Side-chain changes in a minibinder against a DUF4440 domain-containing protein

The surface that this binder covered on its target, a DUF4440 domain-containing protein, consisted of one face of a helix, a short stretch of strand and the adjoining loops. Two leucines and a tyrosine from the helix, together with a loop valine, offered a hydrophobic patch. The rest of the site was largely polar, with both acidic and basic side chains. The binder was a helical miniprotein of 84 residues. All structures and binding effects described here were computed, and none was measured.

Target sequence: MTQQQADEFAEQWIEAWNSHDLDRIMAHYSEDLIFYSPVIVSLGVNDKGRIDGKELLQLYFKKGLNAYPELNFKLLHVFCGIDSLVIQYESVNGKLAAELMQFGMPTLATRVACHYQNTNRQ

Starting binder sequence: NSDENDKSMILGLVSAAERENNGRFREDQRDMAKVLLRRQIVRRGKEQGIDIPSATVKRALKSDEVFEKAAEILARLLREEAAQ

In the starting model, the binder's first helix lay against the strand and loop. Its Ser2 hydrogen-bonded to target Asp52, its Asn5 reached target Asn46, Arg50 and Asp52, and its Met9 rested on target Asn46. The second helix set Asp31, Met32, Val35 and Leu36 against the patch around target Leu56 and Leu59. On either side, binder Asp28 and Arg38 formed salt bridges with target Lys63 and Glu55, respectively, while binder Arg39 hydrogen-bonded to the backbone of target Asp52. Each new design was made from the running best and compared with it, and its changes were carried forward only if it ranked higher.

Design 1. The change N5H replaced an asparagine in the binder's first helix that had hydrogen-bonded to target Asn46, Asp52 and the backbone of Arg50, while also lying against Arg50. Predicted affinity increased, and this design became the running best. His5 kept the backbone bond, gave up the other hydrogen bonds and rested against target Lys48 and Arg50. Elsewhere, binder Met32 gained contact with target Val45 and Tyr60. The flat ring may have suited the long lysine and arginine side chains and let the binder settle more closely onto the hydrophobic patch.

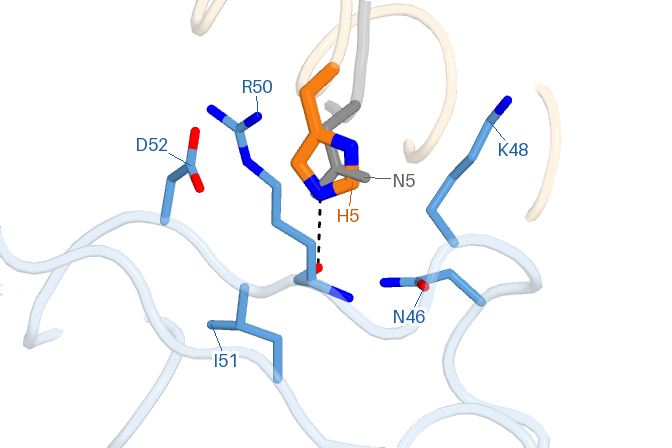
The N5H change near target Asn46, Lys48, Arg50 and Asp52, with the old side chain in gray, the new one in orange and target residues in blue. Dashes in these pictures mark polar contacts in a single prediction; the text goes by what most predictions agree on, which may be fewer bonds.

Design 2. N1Y and V35H were made together. Binder Asn1, at the start of the chain, had only grazed target Arg50, whereas Val35 in the second helix had sat against target Glu55 and Leu56. The design ranked far lower than the running best. It could not be placed reliably on the target, so there were no new contacts to inspect. A larger, polar histidine plausibly fitted poorly against Leu56, although the tyrosine may have contributed.

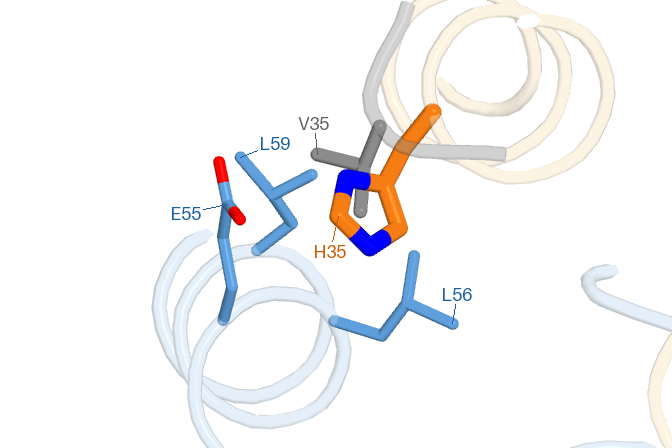
The V35H change, shown with target Glu55, Leu56 and Leu59.

Design 3. D31F and R39Y exchanged two charged residues of the second helix for aromatic ones. Binder Asp31 had leaned on target Leu59, and Arg39 had hydrogen-bonded to the backbone of target Asp52. Predicted affinity decreased sharply, and no dependable bound arrangement emerged. The loss of the arginine's bond, the bulk of the rings or both could have been responsible.

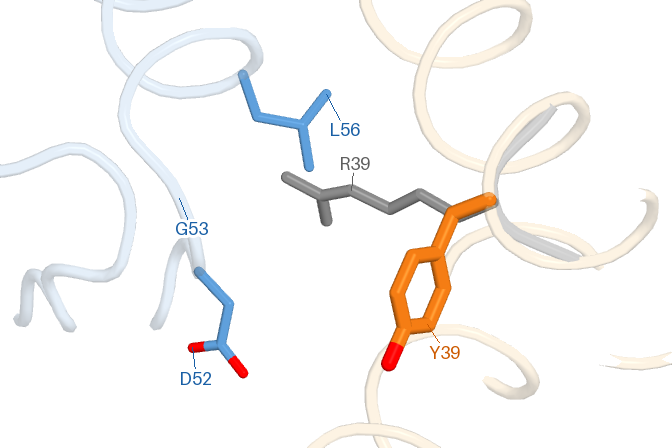
The R39Y change, with the variant laid onto the earlier design's pose beside target Asp52, Gly53 and Leu56.

Design 4. D28E added a methylene group to the binder aspartate that had formed a salt bridge with target Lys63. This design ranked lower. Glu28 carried the same charge but made only marginal contact with the lysine. The shorter aspartate probably held its carboxylate in a more useful place, since a salt bridge depends on geometry as well as charge.

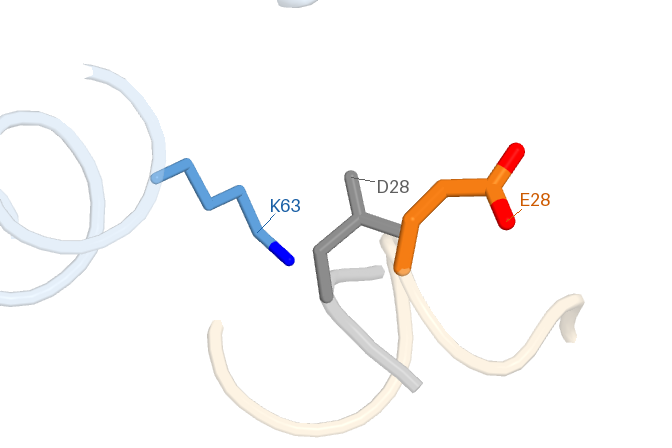
The D28E change beside target Lys63.

Design 5. M32Q was combined with K58E. Binder Met32 had nestled among target Val45, Leu56, Leu59 and Tyr60, while Lys58 in the third helix had just brushed target Glu55. A large decrease in predicted affinity followed. Gln32 retained only the contact with Leu56, and Glu58 put a negative charge near Glu55, although binder His5 gained contact with target Asp52. Poorer coverage of the hydrophobic patch and charge repulsion were both likely costs, and this pairing could not separate them.

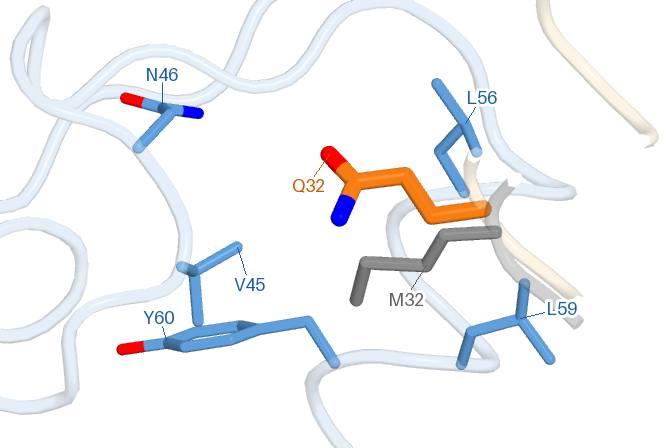
The M32Q change among target Val45, Asn46, Leu56, Leu59 and Tyr60.

Design 6. S2D was paired with D28E. Binder Ser2 had hydrogen-bonded to target Asp52, and Asp28 had bridged to target Lys63. The pair ranked far lower. The contacts did not explain this well: Asp2 formed a salt bridge with target Arg50 and a backbone hydrogen bond to Asp52, and Glu28 kept the bridge to Lys63 this time. Because D28E alone had cost less, Asp2 may have added a penalty, perhaps by bringing its negative charge into the neighborhood of Asp52.

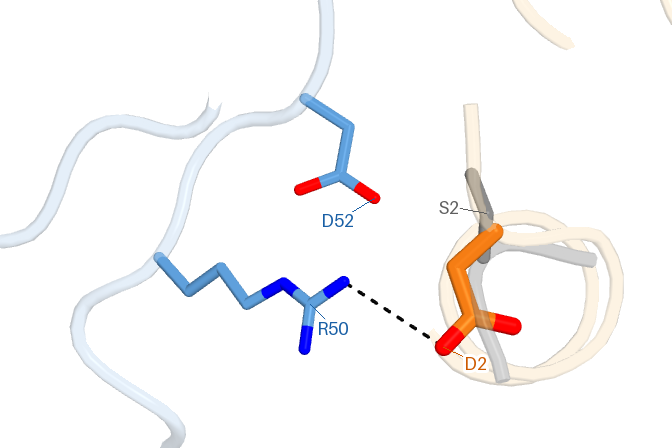
The S2D change, shown with target Arg50 and Asp52.

Design 7. R26K and R39L replaced two binder arginines. Arg26, in a loop, had been close to the similarly charged target Lys63, and Arg39 had bonded to the backbone of target Asp52. Predicted affinity decreased greatly. Neither new residue held a lasting contact with the target, and binder Met32 lost touch with target Tyr60. A leucine side chain cannot donate a hydrogen bond, which made position 39 the likelier cause, though it was not tested separately.

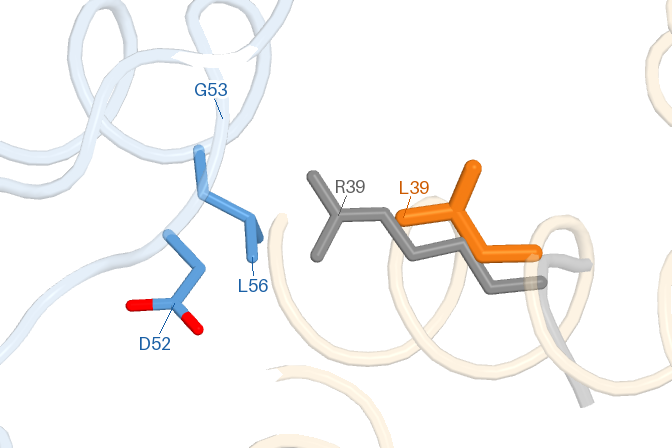
The R39L change near target Asp52, Gly53 and Leu56.

Design 8. M32F and V35M enlarged two hydrophobic residues on neighboring turns of the second helix. Binder Met32 had touched target Val45, Leu56, Leu59 and Tyr60, and Val35 had touched target Glu55 and Leu56. The result ranked far below the running best, with no trustworthy placement on the target. Both positions remained nonpolar, so size or shape was the probable difficulty. A rigid ring, a longer neighbor or the two together may have kept the helix from seating.

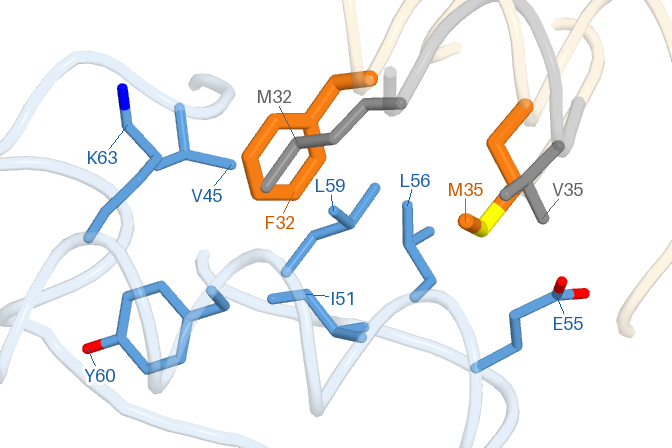
The M32F and V35M changes, shown with target residues including Val45, Glu55, Leu56, Leu59 and Tyr60.

Design 9. M9I and V35I put an isoleucine in each of the first two helices. In the running best, binder Met9 had only skimmed target Val45, Asn46, Arg50 and Leu56, while Val35 had rested on target Glu55 and Leu56. Predicted affinity decreased. Ile9 lay against target Asn46 and Lys48, Ile35 additionally reached target Leu59, and binder His5 met target Asp52. Binder Met32, however, lost contact with target Leu59 and Tyr60. The added contacts may have come at the expense of more valuable ones made by the methionine.

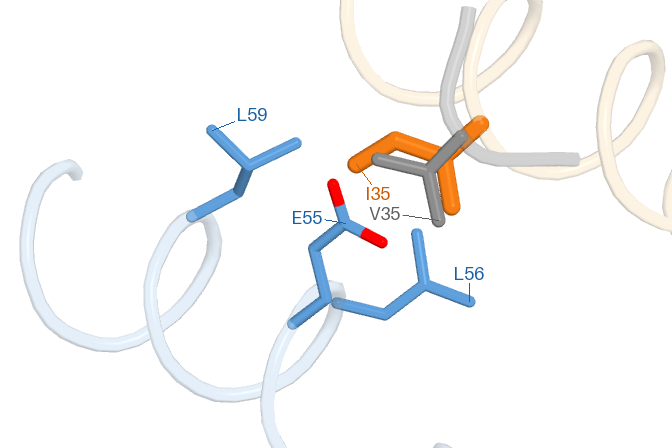
The V35I change beside target Glu55, Leu56 and Leu59.

Design 10. H5N restored the original asparagine and was accompanied by R26T. Binder His5 had lain against target Lys48 and Arg50 and bonded to the Arg50 backbone, while Arg26 had been near target Lys63. Predicted affinity was essentially unchanged, and the running best was retained. Asn5 kept the Arg50 contacts and bonded to target Asn46, and Thr26 had no stable partner. Binder Met32 lost target Val45 and Tyr60, and the salt bridge from binder Asp28 disappeared. Removing a positive charge near Lys63 may have offset these losses.

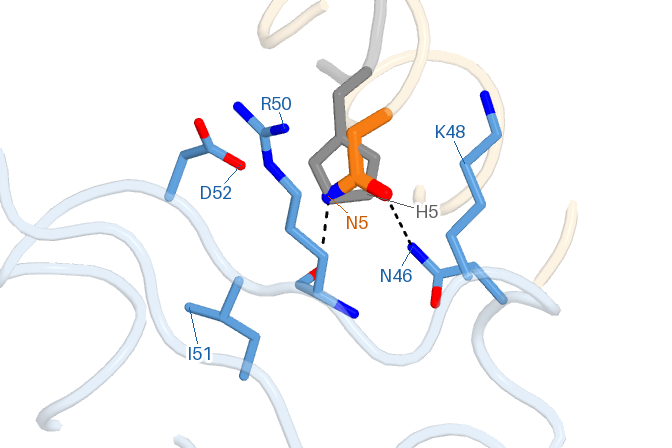
The H5N change near target Asn46, Lys48, Arg50 and Asp52.

Design 11. M9E placed an acid in the first helix, where methionine had lightly touched target Val45, Asn46, Arg50 and Leu56. It ranked lower than the running best. Glu9 lay against target Asn46 and hydrogen-bonded to it, and binder His5 gained contact with target Asp52, so the contacts alone did not account for the result. One possibility was that the new bond did not repay the cost of drawing a carboxylate partly out of water.

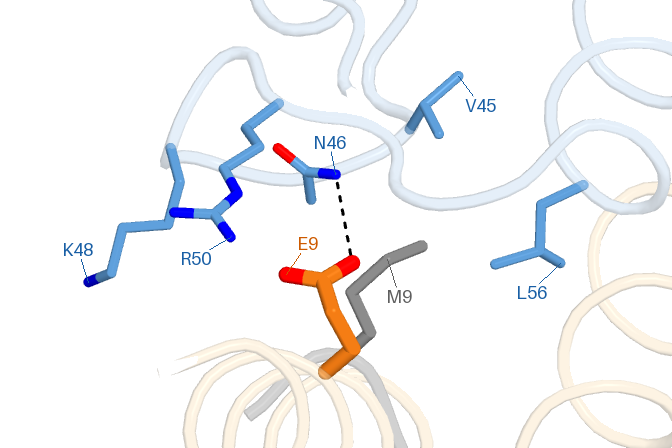
The M9E change, shown with target Val45, Asn46, Lys48, Arg50 and Leu56.

Design 12. M32P substituted proline for the second-helix methionine that had contacted target Val45, Leu56, Leu59 and Tyr60. Predicted affinity decreased steeply, and the binder's position on the target became uncertain. Proline lacks both methionine's reach and the backbone hydrogen needed for regular helical bonding. It probably left the patch uncovered and may also have distorted the helix that carried much of the interface.

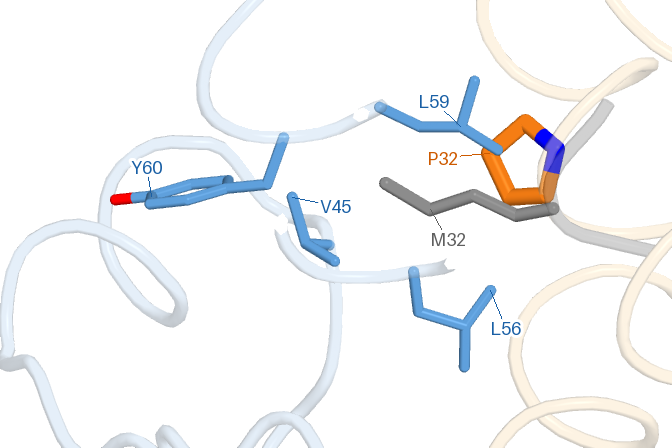
The M32P change among target Val45, Leu56, Leu59 and Tyr60.

Design 13. R39H altered only the binder arginine that had bonded to the backbone of target Asp52. The design ranked far lower. His39 made no such bond and merely grazed target Glu55, while binder His5 picked up contact with Asp52. This single change pointed to position 39 as important in its own right, probably because arginine's length delivered a hydrogen-bond donor to a backbone that histidine could not reach.

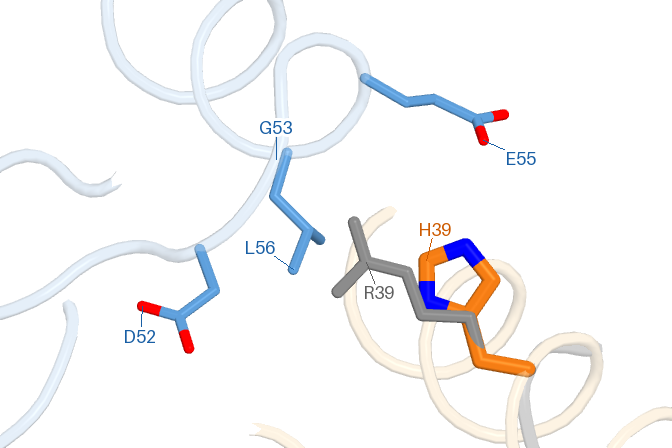
The R39H change near target Asp52, Gly53, Glu55 and Leu56.

Design 14. A33L in the second helix was combined with E65R in the fourth. Neither binder residue had been in steady contact with the target. Predicted affinity increased, and both changes joined N5H in the new running best. Leu33 and Arg65 made no steady target contact either, so direct interactions did not explain the gain. Leucine might have improved the binder's internal packing, or the charge reversal might have helped at a distance, but neither could be credited alone.

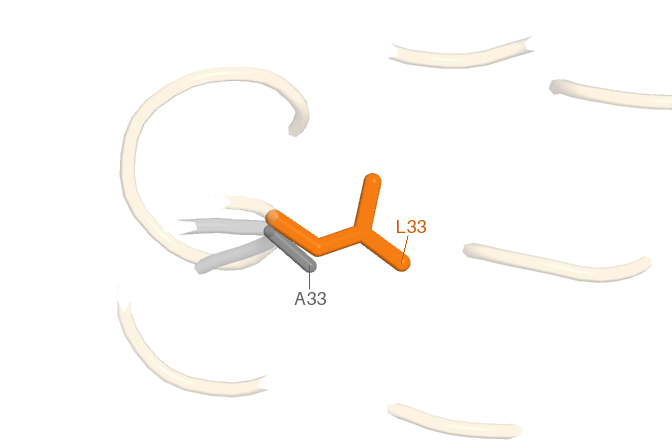
The A33L change, with no target residue close enough to be drawn.

Design 15. S2A removed the hydroxyl group from binder Ser2, which had hydrogen-bonded to target Asp52. The design ranked about level with the running best and was not carried forward. Ala2 only brushed target Arg50 and Asp52. The serine's bond therefore seemed to contribute little, as is common near a chain end where water can take its place.

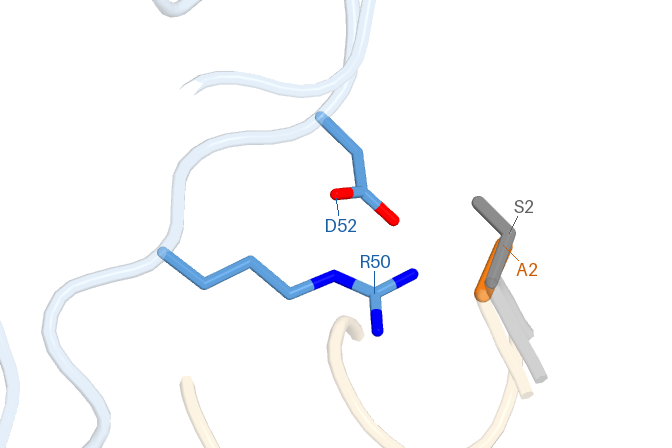
The S2A change beside target Arg50 and Asp52.

Design 16. V35K and R38H changed two binder residues facing target Glu55. Val35 had pressed against that glutamate and target Leu56, and Arg38 had formed a salt bridge with the glutamate. There was a large decrease in predicted affinity, and the complex could not be modelled with confidence. Although lysine could in principle pair with Glu55, it may have been forced against the nonpolar Leu56. The shorter, mostly neutral histidine was also unlikely to preserve the salt bridge.

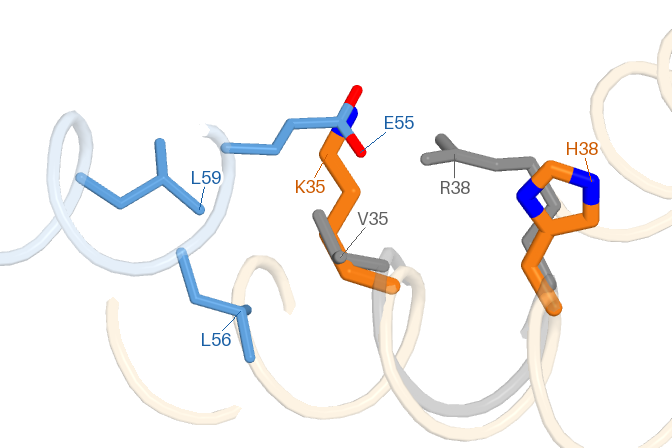
The V35K and R38H changes, shown with target Glu55, Leu56 and Leu59.

Design 17. D28T and D31E replaced two aspartates early in the second helix. Binder Asp28 had paired with target Lys63, and Asp31 had rested on target Leu59. This combination ranked lower. Thr28 still touched Lys63 but had no charge for a salt bridge, while Glu31 maintained the contact with Leu59. The missing bridge was the simplest explanation, though a cost from the longer Glu31 remained possible.

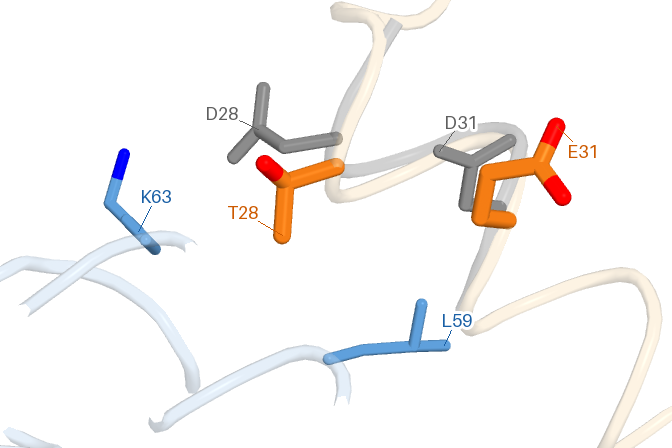
The D28T and D31E changes near target Leu59 and Lys63.

Design 18. H5N was made together with R39K. Binder His5 had contacted target Lys48 and Arg50, and in the running best Arg39 had both bonded to the backbone of target Asp52 and lain against target Leu56. Predicted affinity decreased. Asn5 recovered its original hydrogen bonds, but Lys39 scarcely reached Asp52 or Leu56. Target Val45 lost contact with binder Met32 and met binder Met9 and Leu13 instead, and binder Ser2 settled against Asp52. Positive charge alone did not reproduce the arginine's contacts, although losing His5 may also have mattered.

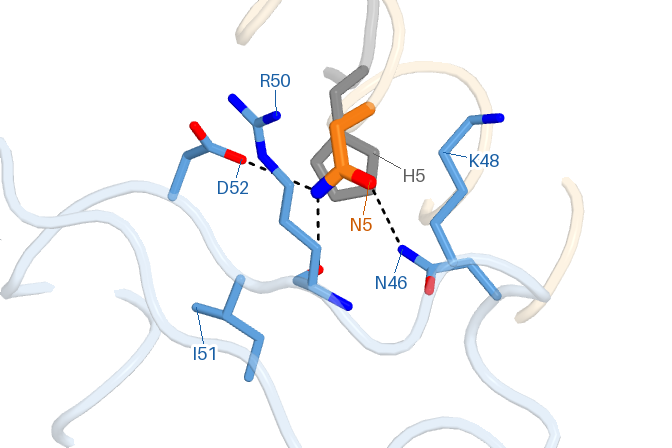
The H5N change, shown with target Asn46, Lys48, Arg50, Ile51 and Asp52.

Design 19. M9A and R39Q shortened two binder side chains. Met9 had made glancing contact with target Val45, Asn46 and Arg50, while Arg39 had engaged target Leu56 and the Asp52 backbone. The design ranked far lower. Ala9 had no lasting contact, Gln39 only skimmed target Glu55, and binder His5 gained contact with Asp52. Loss of the backbone bond was a likely cause, in keeping with the other changes at position 39, but the alanine may have shared the responsibility.

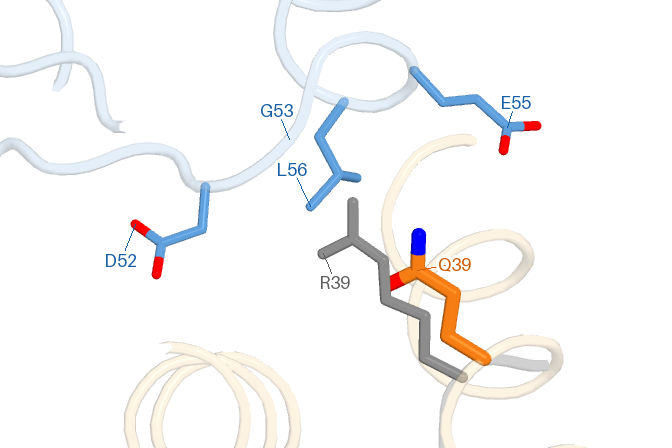
The R39Q change beside target Asp52, Gly53, Glu55 and Leu56.

The best design overall was design 14, carrying N5H, A33L and E65R. It ranked higher than the starting binder, and its interface was predicted with confidence.

Final binder sequence: NSDEHDKSMILGLVSAAERENNGRFREDQRDMLKVLLRRQIVRRGKEQGIDIPSATVKRALKSDRVFEKAAEILARLLREEAAQ

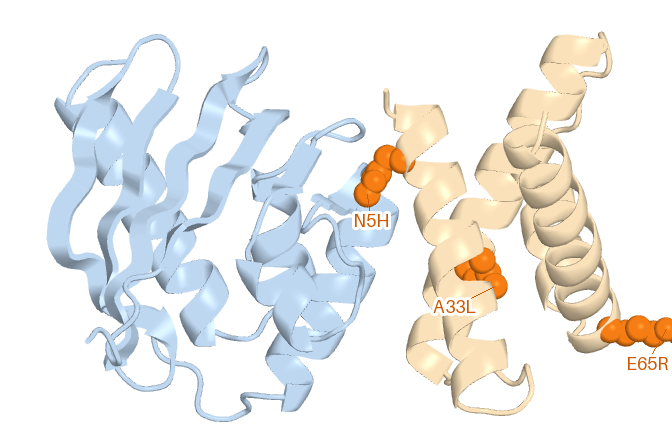
The whole final complex, with the target in pale blue, the binder in pale orange and the side chains that differ from the start as orange spheres.

Against this target, the predictions favored a binder helix that covered the hydrophobic patch with closely fitting nonpolar side chains. These were a flexible methionine at position 32, spanning target Val45, Leu56, Leu59 and Tyr60, and a compact valine at 35. Binder Leu36 also touched Leu56 but was never varied. Around this core, the predictions favored arginine at 39 to reach the backbone of target Asp52, and a short aspartate at 28 to pair with target Lys63. Binder Asp31 against target Leu59 and Arg38 opposite target Glu55 were retained too, although they were changed only alongside other residues.

On the first helix, the predictions favored histidine at position 5 against target Lys48 and Arg50, tolerated alanine at 2 and gave no reason to replace methionine at 9. Leu33 and Arg65 were favored as a pair despite making no steady target contact. The choices to avoid, judging by the designs that ranked lower, were proline at 32, any of the tested substitutes for Arg39 and glutamate at 9 or 28. Paired changes also argued against polar or bulkier residues at 32 and 35, and against new acids at 2 or 58 near the target's own acidic residues.